# Editing a nanobody against the diphtheria toxin repressor

The target was the diphtheria toxin repressor from Corynebacterium diphtheriae.

Target sequence: MKDLVDTTEMYLRTIYELEEEGVTPLRARIAERLEQSGPTVSQTVARMERDGLVVVASDRSLQMTPTGRTLATAVMRKHRLAERLLTDIIGLDINKVHDEACRWEHVMSDEVERRLVKVLKDVSRSPFGNPIPGLDELGVGNSDAAVPGTRVIDAATSMPRKVRIVQINEIFQVETDQFTQLLDADIRVGSEVEIVDRDGHITLSHNGKDVELIDDLAHTIRIEEL

Starting nanobody, numbered sequentially along the chain: EVQLVESGGGVVQPGRSLRLSCAASGFKLEYSITHWVRQAPGKGLEWIGNIDPDDETEYNPSLKSLVTISRDDSTNTLYLQMNSLRAEDTAIYYCAKDSYYSDRDYYSGNFRYWGKGTLVTVSS

Modelled complex:
Amino acid sequence: MKDLVDTTEMYLRTIYELEEEGVTPLRARIAERLEQSGPTVSQTVARMERDGLVVVASDRSLQMTPTGRTLATAVMRKHRLAERLLTDIIGLDINKVHDEACRWEHVMSDEVERRLVKVLKDVSRSPFGNPIPGLDELGVGNSDAAVPGTRVIDAATSMPRKVRIVQINEIFQVETDQFTQLLDADIRVGSEVEIVDRDGHITLSHNGKDVELIDDLAHTIRIEEL
Amino acid sequence: EVQLVESGGGVVQPGRSLRLSCAASGFKLEYSITHWVRQAPGKGLEWIGNIDPDDETEYNPSLKSLVTISRDDSTNTLYLQMNSLRAEDTAIYYCAKDSYYSDRDYYSGNFRYWGKGTLVTVSS
Repeated sequence: MKDLVDTTEMYLRTIYELEEEGVTPLRARIAERLEQSGPTVSQTVARMERDGLVVVASDRSLQMTPTGRTLATAVMRKHRLAERLLTDIIGLDINKVHDEACRWEHVMSDEVERRLVKVLKDVSRSPFGNPIPGLDELGVGNSDAAVPGTRVIDAATSMPRKVRIVQINEIFQVETDQFTQLLDADIRVGSEVEIVDRDGHITLSHNGKDVELIDDLAHTIRIEEL
Repeated sequence: EVQLVESGGGVVQPGRSLRLSCAASGFKLEYSITHWVRQAPGKGLEWIGNIDPDDETEYNPSLKSLVTISRDDSTNTLYLQMNSLRAEDTAIYYCAKDSYYSDRDYYSGNFRYWGKGTLVTVSS
């Protein structure tokens, strides 16, 4: 993410995403994901803390305040509604959807969101199975915030078995090579795949094709047992 | 491809100091948390400490007075400075890239990317 349209919103979105992934939000994780120096991240987090958006806890974890969470929720809602529109109605190439949604999430008005909810067939989850949060805050419905299934990193063993993919976190779309490998294997939400842990590396198999997950992404796919 | 290559090990006399190096490639130390761990003969892994992108370090309390972790972002190289070496510091020393499971116990050795290690032998 080289060009940040809104630095505060991008930090809040990153914290939100780390929470969904089951990863403790740390300033170091923001530095890694946004490719910003440690001093830059610390300065920005300090400003956000003064603005009442986050708290740096004693264990260094970043905790969103209620105000910060409201903002992060709105950014994530806009992002995932944009993904539904771009995929289901506009028919944008799936490889381009994330980048477009990242631009729209900072500028989409609440009125547009309310109209999107009426136009879209299903607003409970993104095309990648991620819950669309905060519909109640928008005044247009209820959100199911529950993250489904179990992370593949927590479920895989040396014994291959079949599972169903139920969620793929947004960070997976940023890793172009891995995302292309998933698409080439026709692995998407709803796919029934074989999972196995081979010497500490998780492999997904579908239609005779194998995709070995890089370690930075092994926590980002959720599955349910068949 | 993430790779980590340790160097600087060897035989050293008790009471001396030694600096180990870890050349990292496939990722930038300036954006990552990285660790040093060691394994003495016949023992399990022992976490030494880490350094984060803001140069903040954390050390195993039992080793804190004996070690210093630093890095050089221009060469993407991690360092471990060890002082007042003792025979019990004889071990294979590894550097490791932090796991995205940041709430995992470092002491369990649950790192996915680490080097082959460099042997330090403290002997008179």

All structures and outcomes here were computed, not measured, with each edit's effect inferred from the predicted interface.

Variant 1. The starting nanobody, as the first working design, received D54E/D98E/D103S. In CDR2, Asp54 had touched target Gly38 and hydrogen-bonded to Ser42. In CDR3, Asp98 had formed a salt bridge with target Arg29, while Asp103 had no stable partner. Predicted binding worsened, and the edits were dropped. Both glutamates kept the old contacts, and Glu54 added a salt bridge to target Arg27, but the binder lost bridges to target Arg60 and Glu32. The longer side chains may have shifted the fit.

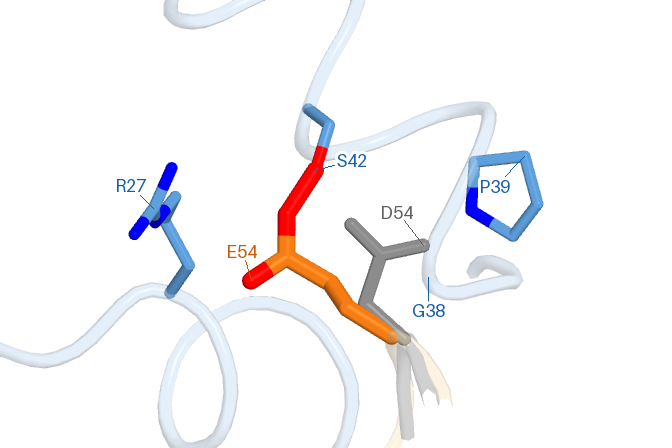
D54E, with the old side chain in gray, the new one in orange, and target Arg27, Gly38, Pro39 and Ser42 in blue. These views use one predicted model apiece and draw its polar contacts as dashes; only those that persist from model to model count as bonds in the text.

Variant 2. Next came P53Y/D54N/R112Y. Binder Pro53 had rested on target Ala28 and Ala31, Asp54 had bonded to target Ser42, and Arg112 in CDR3 had contacted target Gly200 and Asp215. The combination was predicted to be highly detrimental to binding and was discarded. The binder could not be placed reliably, so there were no new contacts to explain the loss.

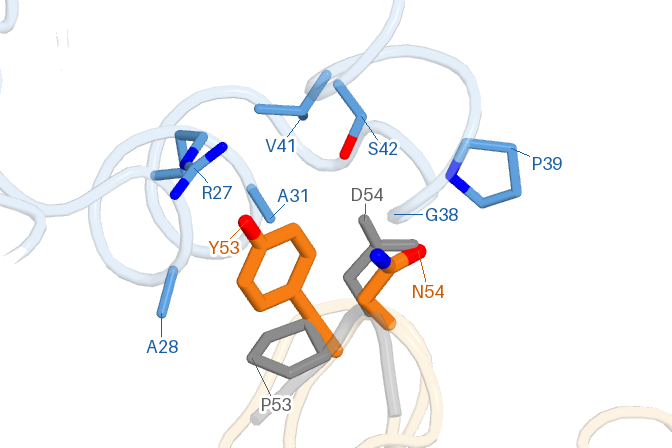
P53Y/D54N beside target Arg27, Ala28, Ala31, Gly38 and Ser42.

Variant 3. R104G removed a CDR3 side chain that had only grazed target Ile153 and Asp154. This was expected to leave the nanobody less able to bind, so Arg104 stayed. Glycine made no lasting contact, and binder Glu56 switched its salt bridge from target Arg60 to Arg27. Glycine's flexibility may have loosened the loop.

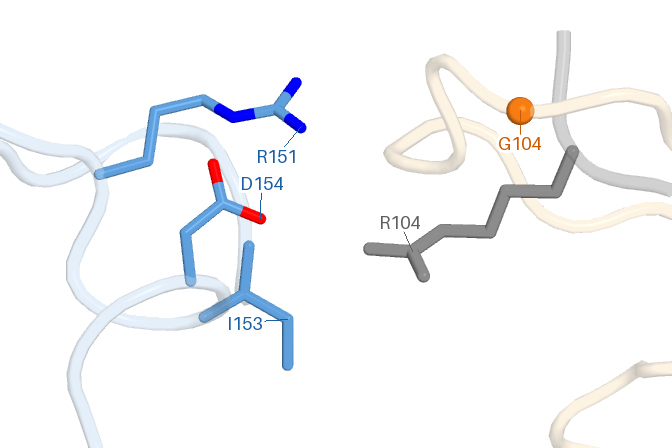
R104G with target Arg151, Ile153 and Asp154.

Variant 4. E30Y/Y100E/Y101L changed CDR1 and CDR3. Binder Glu30 had lacked a stable contact, Tyr100 had lain against target Val23, Arg29, Glu32, Asp216 and His219, and Tyr101 against target Ile153 and His219. The result was predicted to be a better binder and became the working design. Glu100 formed a salt bridge with target Arg33 and a hydrogen bond to His219, Leu101 touched target Asp215 and His219, and Tyr30 brushed target Gly38. The new charge pair plausibly outweighed repulsion from nearby target Glu21 and Glu32, though this variant could not separate the three edits.

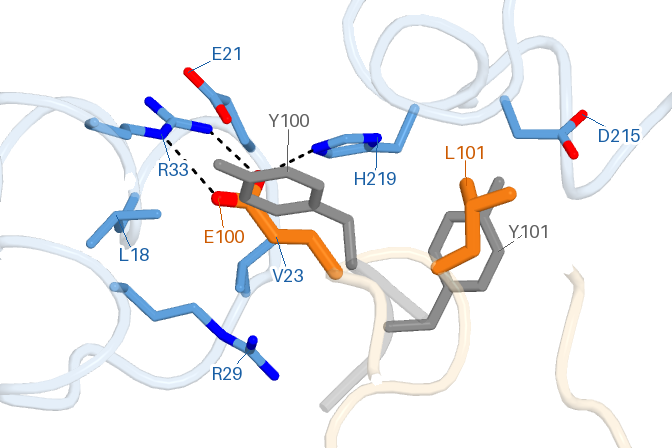
Y100E/Y101L among target Glu21, Val23, Arg29, Arg33, Asp215 and His219.

Variant 5. S99D replaced a CDR3 serine in light contact with target Arg29 and Asp216. The modelled interaction lost strength against the working design, and the edit was set aside. Asp99 hydrogen-bonded to target Arg29 through its backbone, but its negative charge sat close to target Asp216. With no salt bridge to compensate, repulsion was the likely cost.

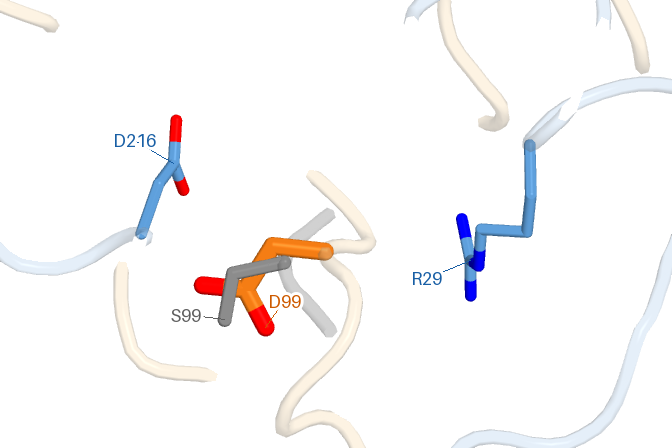
S99D with target Arg29 and Asp216.

Variant 6. S99Y put an aromatic ring in place of the same serine beside target Arg29 and Asp216. Predicted affinity fell sharply, and Ser99 was retained. No dependable binding arrangement emerged, so the cause was uncertain, but there may have been too little room for tyrosine.

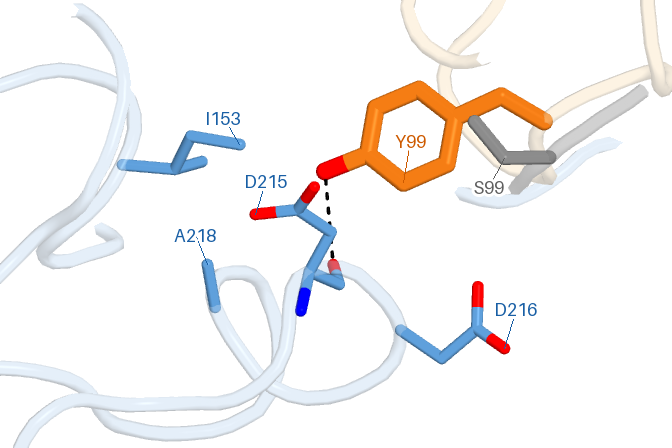
S99Y with target Ile153, Asp215, Asp216 and Ala218.

Variant 7. E100Y/L101Y/R104G altered three CDR3 residues. Glu100 had paired with target Arg33, and Leu101 had touched target Asp215 and His219. Arg104 by now lay against target Thr24 and Leu26 and bonded to the backbone of Asp59. Computed binding worsened greatly, and none of the edits was kept. Tyr100 hydrogen-bonded to target Glu32 and Tyr101 to target Asp215, but the Arg33 bridge was gone and Gly104 had no steady partner. The added hydrogen bonds apparently could not make up for those losses.

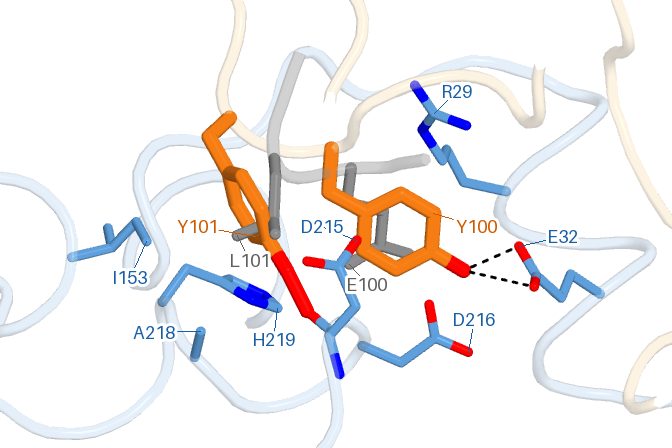
E100Y/L101Y near target Arg29, Glu32, Ile153, Asp215 and His219.

Variant 8. E100Y alone replaced the glutamate that had bridged to target Arg33 and bonded to His219. It was predicted to be detrimental to binding, so Glu100 remained. Tyr100 hydrogen-bonded to target Glu32 and Arg33, while binder Leu101 lost its contacts with target Asp215 and His219. This isolated the value of Glu100, suggesting that a charged partner suited Arg33 better than a neutral hydroxyl, or that the ring displaced the neighboring leucine.

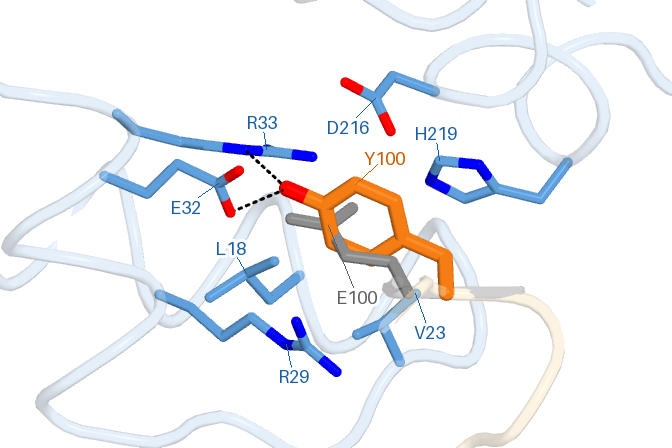
E100Y among target Val23, Arg29, Glu32, Arg33 and His219.

Variant 9. In Y30K/E100Y/L101Y, the outgoing Tyr30 had skimmed target Gly38, Glu100 had paired with target Arg33, and Leu101 had rested on target Asp215 and His219. The variant was expected to be much less able to bind and was dropped. Lys30 also only skimmed Gly38, and the tyrosines again bonded to target Glu32 and Asp215. The loss exceeded that from E100Y alone, as in variant 7, which cast suspicion on the shared L101Y without isolating it.

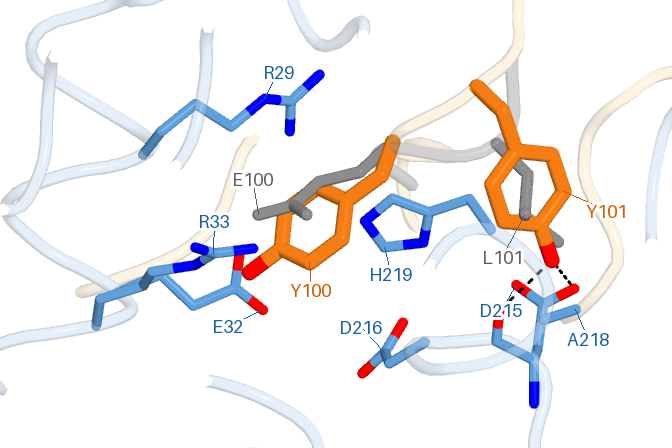
E100Y/L101Y with target Arg29, Glu32, Arg33, Asp215 and His219.

Variant 10. D54H/E56S/R104V exchanged three charged binder residues. Asp54 had touched target Gly38 and Pro39 and bonded to Ser42, Glu56 had bridged to target Arg60, and Arg104 had contacted target Thr24, Leu26 and Asp59. The prediction was a far poorer binder than the working design, which stood. Its position on the target was too uncertain to interpret, although removing two acids near target Arg27 and Arg60 may have weakened the charge attraction.

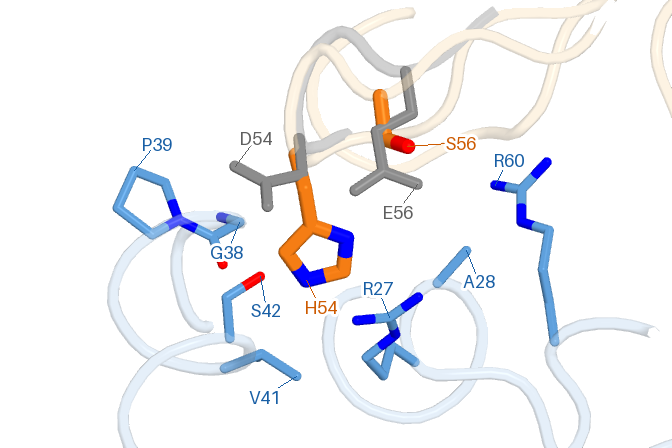
D54H/E56S near target Arg27, Gly38, Pro39, Ser42 and Arg60.

Variant 11. P53V replaced the CDR2 proline that had sat on target Ala28 and Ala31. The modelled interaction gained a little strength, and this became the working design. Val53 contacted target Arg27, Ala28 and Gly38, while binder Tyr31 picked up target Ala31. A small branched side chain probably fitted this helical surface well, though binder Asp54 and Glu58 lost contact with target Gly38 and Arg60, respectively.

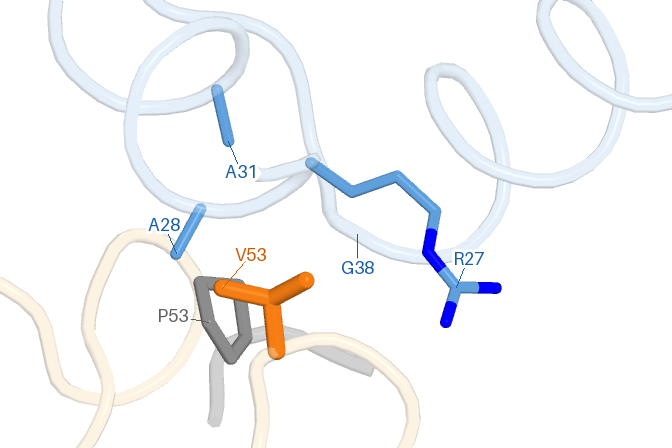
P53V beside target Arg27, Ala28, Ala31 and Gly38.

Variant 12. R112I changed an arginine that had formed a salt bridge with target Asp215 and a hydrogen bond to the backbone of Gly200. Predicted affinity fell, and Arg112 was kept. Ile112 still touched target Asp215, but a hydrocarbon side chain could supply neither polar bond, which probably explained the decline.

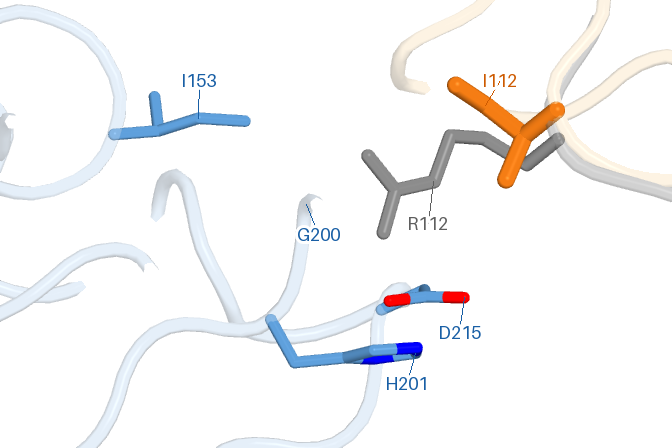
R112I with target Ile153, Gly200, His201 and Asp215.

Variant 13. V53P/E100Y/R104G spanned CDR2 and CDR3. Val53 had contacted target Arg27, Ala28 and Gly38, Glu100 had bridged to target Arg33, and Arg104 had reached target Thr24, Leu26 and Asp59. Predicted binding worsened markedly, and the working design was unchanged. Pro53 returned to the target's two alanines, Tyr100 made hydrogen bonds in place of the salt bridge, and Gly104 held no contact. Each incoming residue had been the less favored option in a single-edit comparison, so their costs probably accumulated.

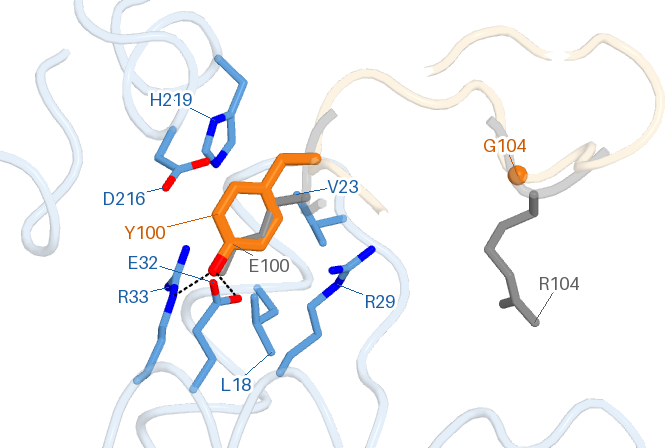
E100Y/R104G with target Val23, Arg29, Glu32, Arg33 and His219.

Variant 14. Y31Q replaced a CDR1 tyrosine that had lain against target Ala31, Glu35 and Gln36 and bonded to the Glu35 backbone. The edit was predicted to benefit binding and joined the working design. Gln31 still touched target Ala31 and Gln36 but bonded to the Gln36 backbone instead. Binder Tyr30 gained contact with target Ser37, and binder Asp103 gained hydrogen bonds to target Thr24. The slimmer, flexible side chain may have let the loops settle more comfortably.

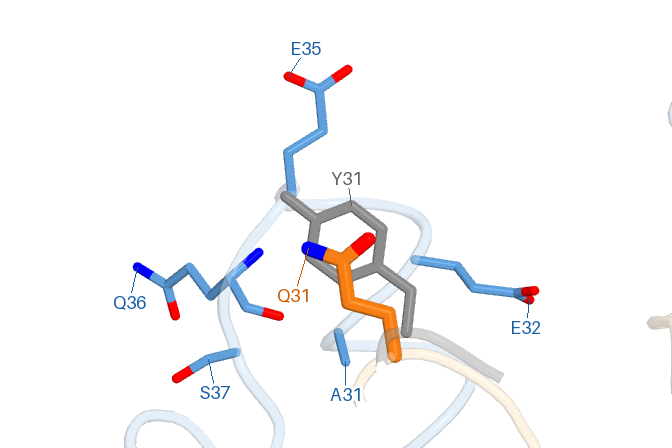
Y31Q beside target Ala31, Glu35, Gln36 and Ser37.

Variant 15. Q31N shortened the amide side chain that had touched target Ala31 and Gln36. The nanobody was expected to bind about as well as before, and Gln31 stayed. Asn31 kept the Ala31 contact and bonded to the backbone of target Gly38, suggesting that either amide could find a backbone partner. Binder Asp103 lost its bonds to target Thr24, so these were probably not essential.

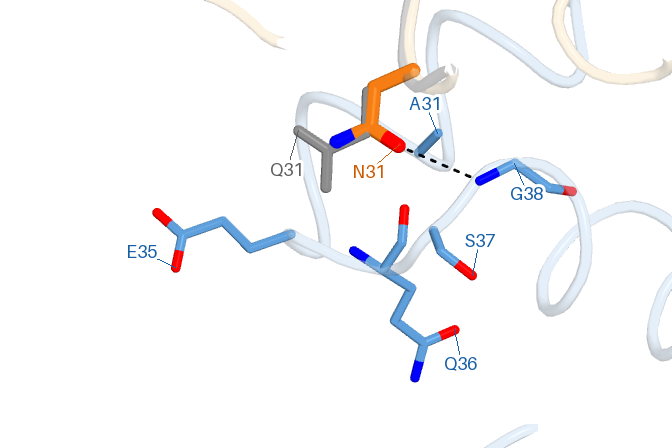
Q31N beside target Ala31, Gln36, Ser37 and Gly38.

Variant 16. G109L added a side chain at a CDR3 position with no stable target contact. It was predicted to leave binding essentially unchanged and was not adopted. Leu109 found no partner either, and probably lay too far from the target to matter, despite some contact changes elsewhere.

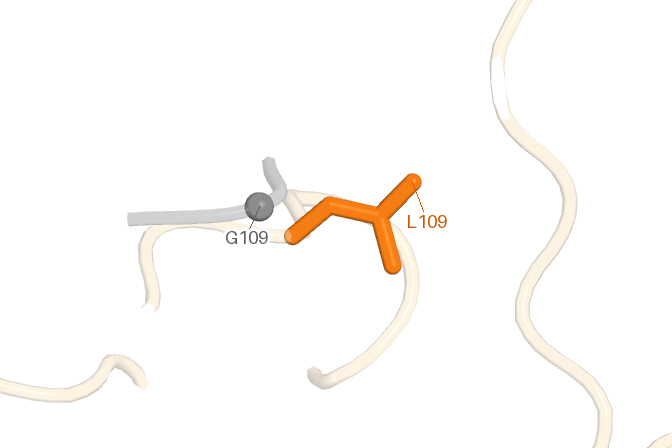
G109L, with no target residue near enough to show.

Variant 17. L101T placed a smaller, polar residue where leucine had rested on target Asp215 and His219. The computed interaction kept roughly the strength of the working design, which retained Leu101. Thr101 touched target Ile153 and His219, while binder Tyr113 took up contact with target Asp215, perhaps compensating for the shorter side chain.

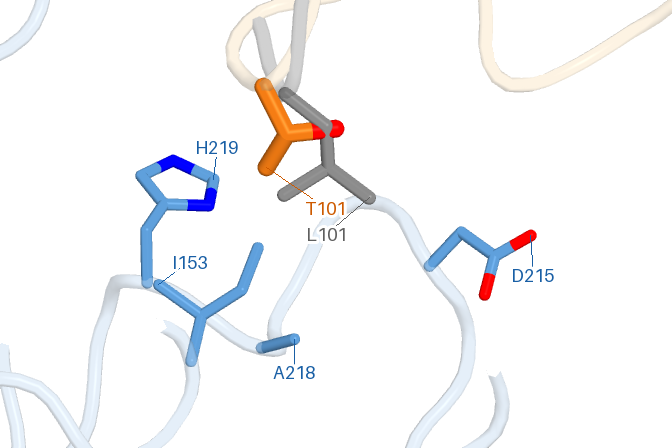
L101T with target Ile153, Asp215, Ala218 and His219.

The best design overall was variant 14, which carried E30Y/Y31Q/P53V/Y100E/Y101L and was predicted to bind far better than the starting nanobody, with a confidently modelled interface.

Final sequence: EVQLVESGGGVVQPGRSLRLSCAASGFKLYQSITHWVRQAPGKGLEWIGNIDVDDETEYNPSLKSLVTISRDDSTNTLYLQMNSLRAEDTAIYYCAKDSELSDRDYYSGNFRYWGKGTLVTVSS

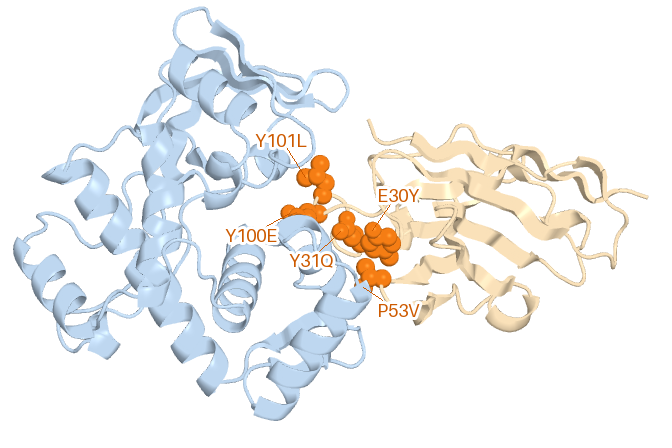
The whole final complex, with the target in pale blue, the binder in pale orange, and side chains that differ from the start as orange spheres.

For this target, the predictions favored matched charges. In the binder's CDR3, single edits supported glutamate at 100 for target Arg33, arginine at 112 for target Asp215, and arginine over glycine at 104, which ended up paired with target Asp59. Binder Lys97 and Asp98 bridged to target Glu32 and Arg29, while the CDR2 acids Asp52, Asp54, Glu56 and Glu58 faced target Arg27 and Arg60, though none of these was edited alone.

Around those charges, the predictions favored modest side chains on the binder: an amide at 31 to meet the target's backbone, valine by a slight margin at 53, serine at 99, and leucine or threonine at 101. They argued against aspartate or tyrosine at 99, tyrosine at 100 and isoleucine at 112, and, less certainly, against tyrosine at 101 or stripping acids from CDR2.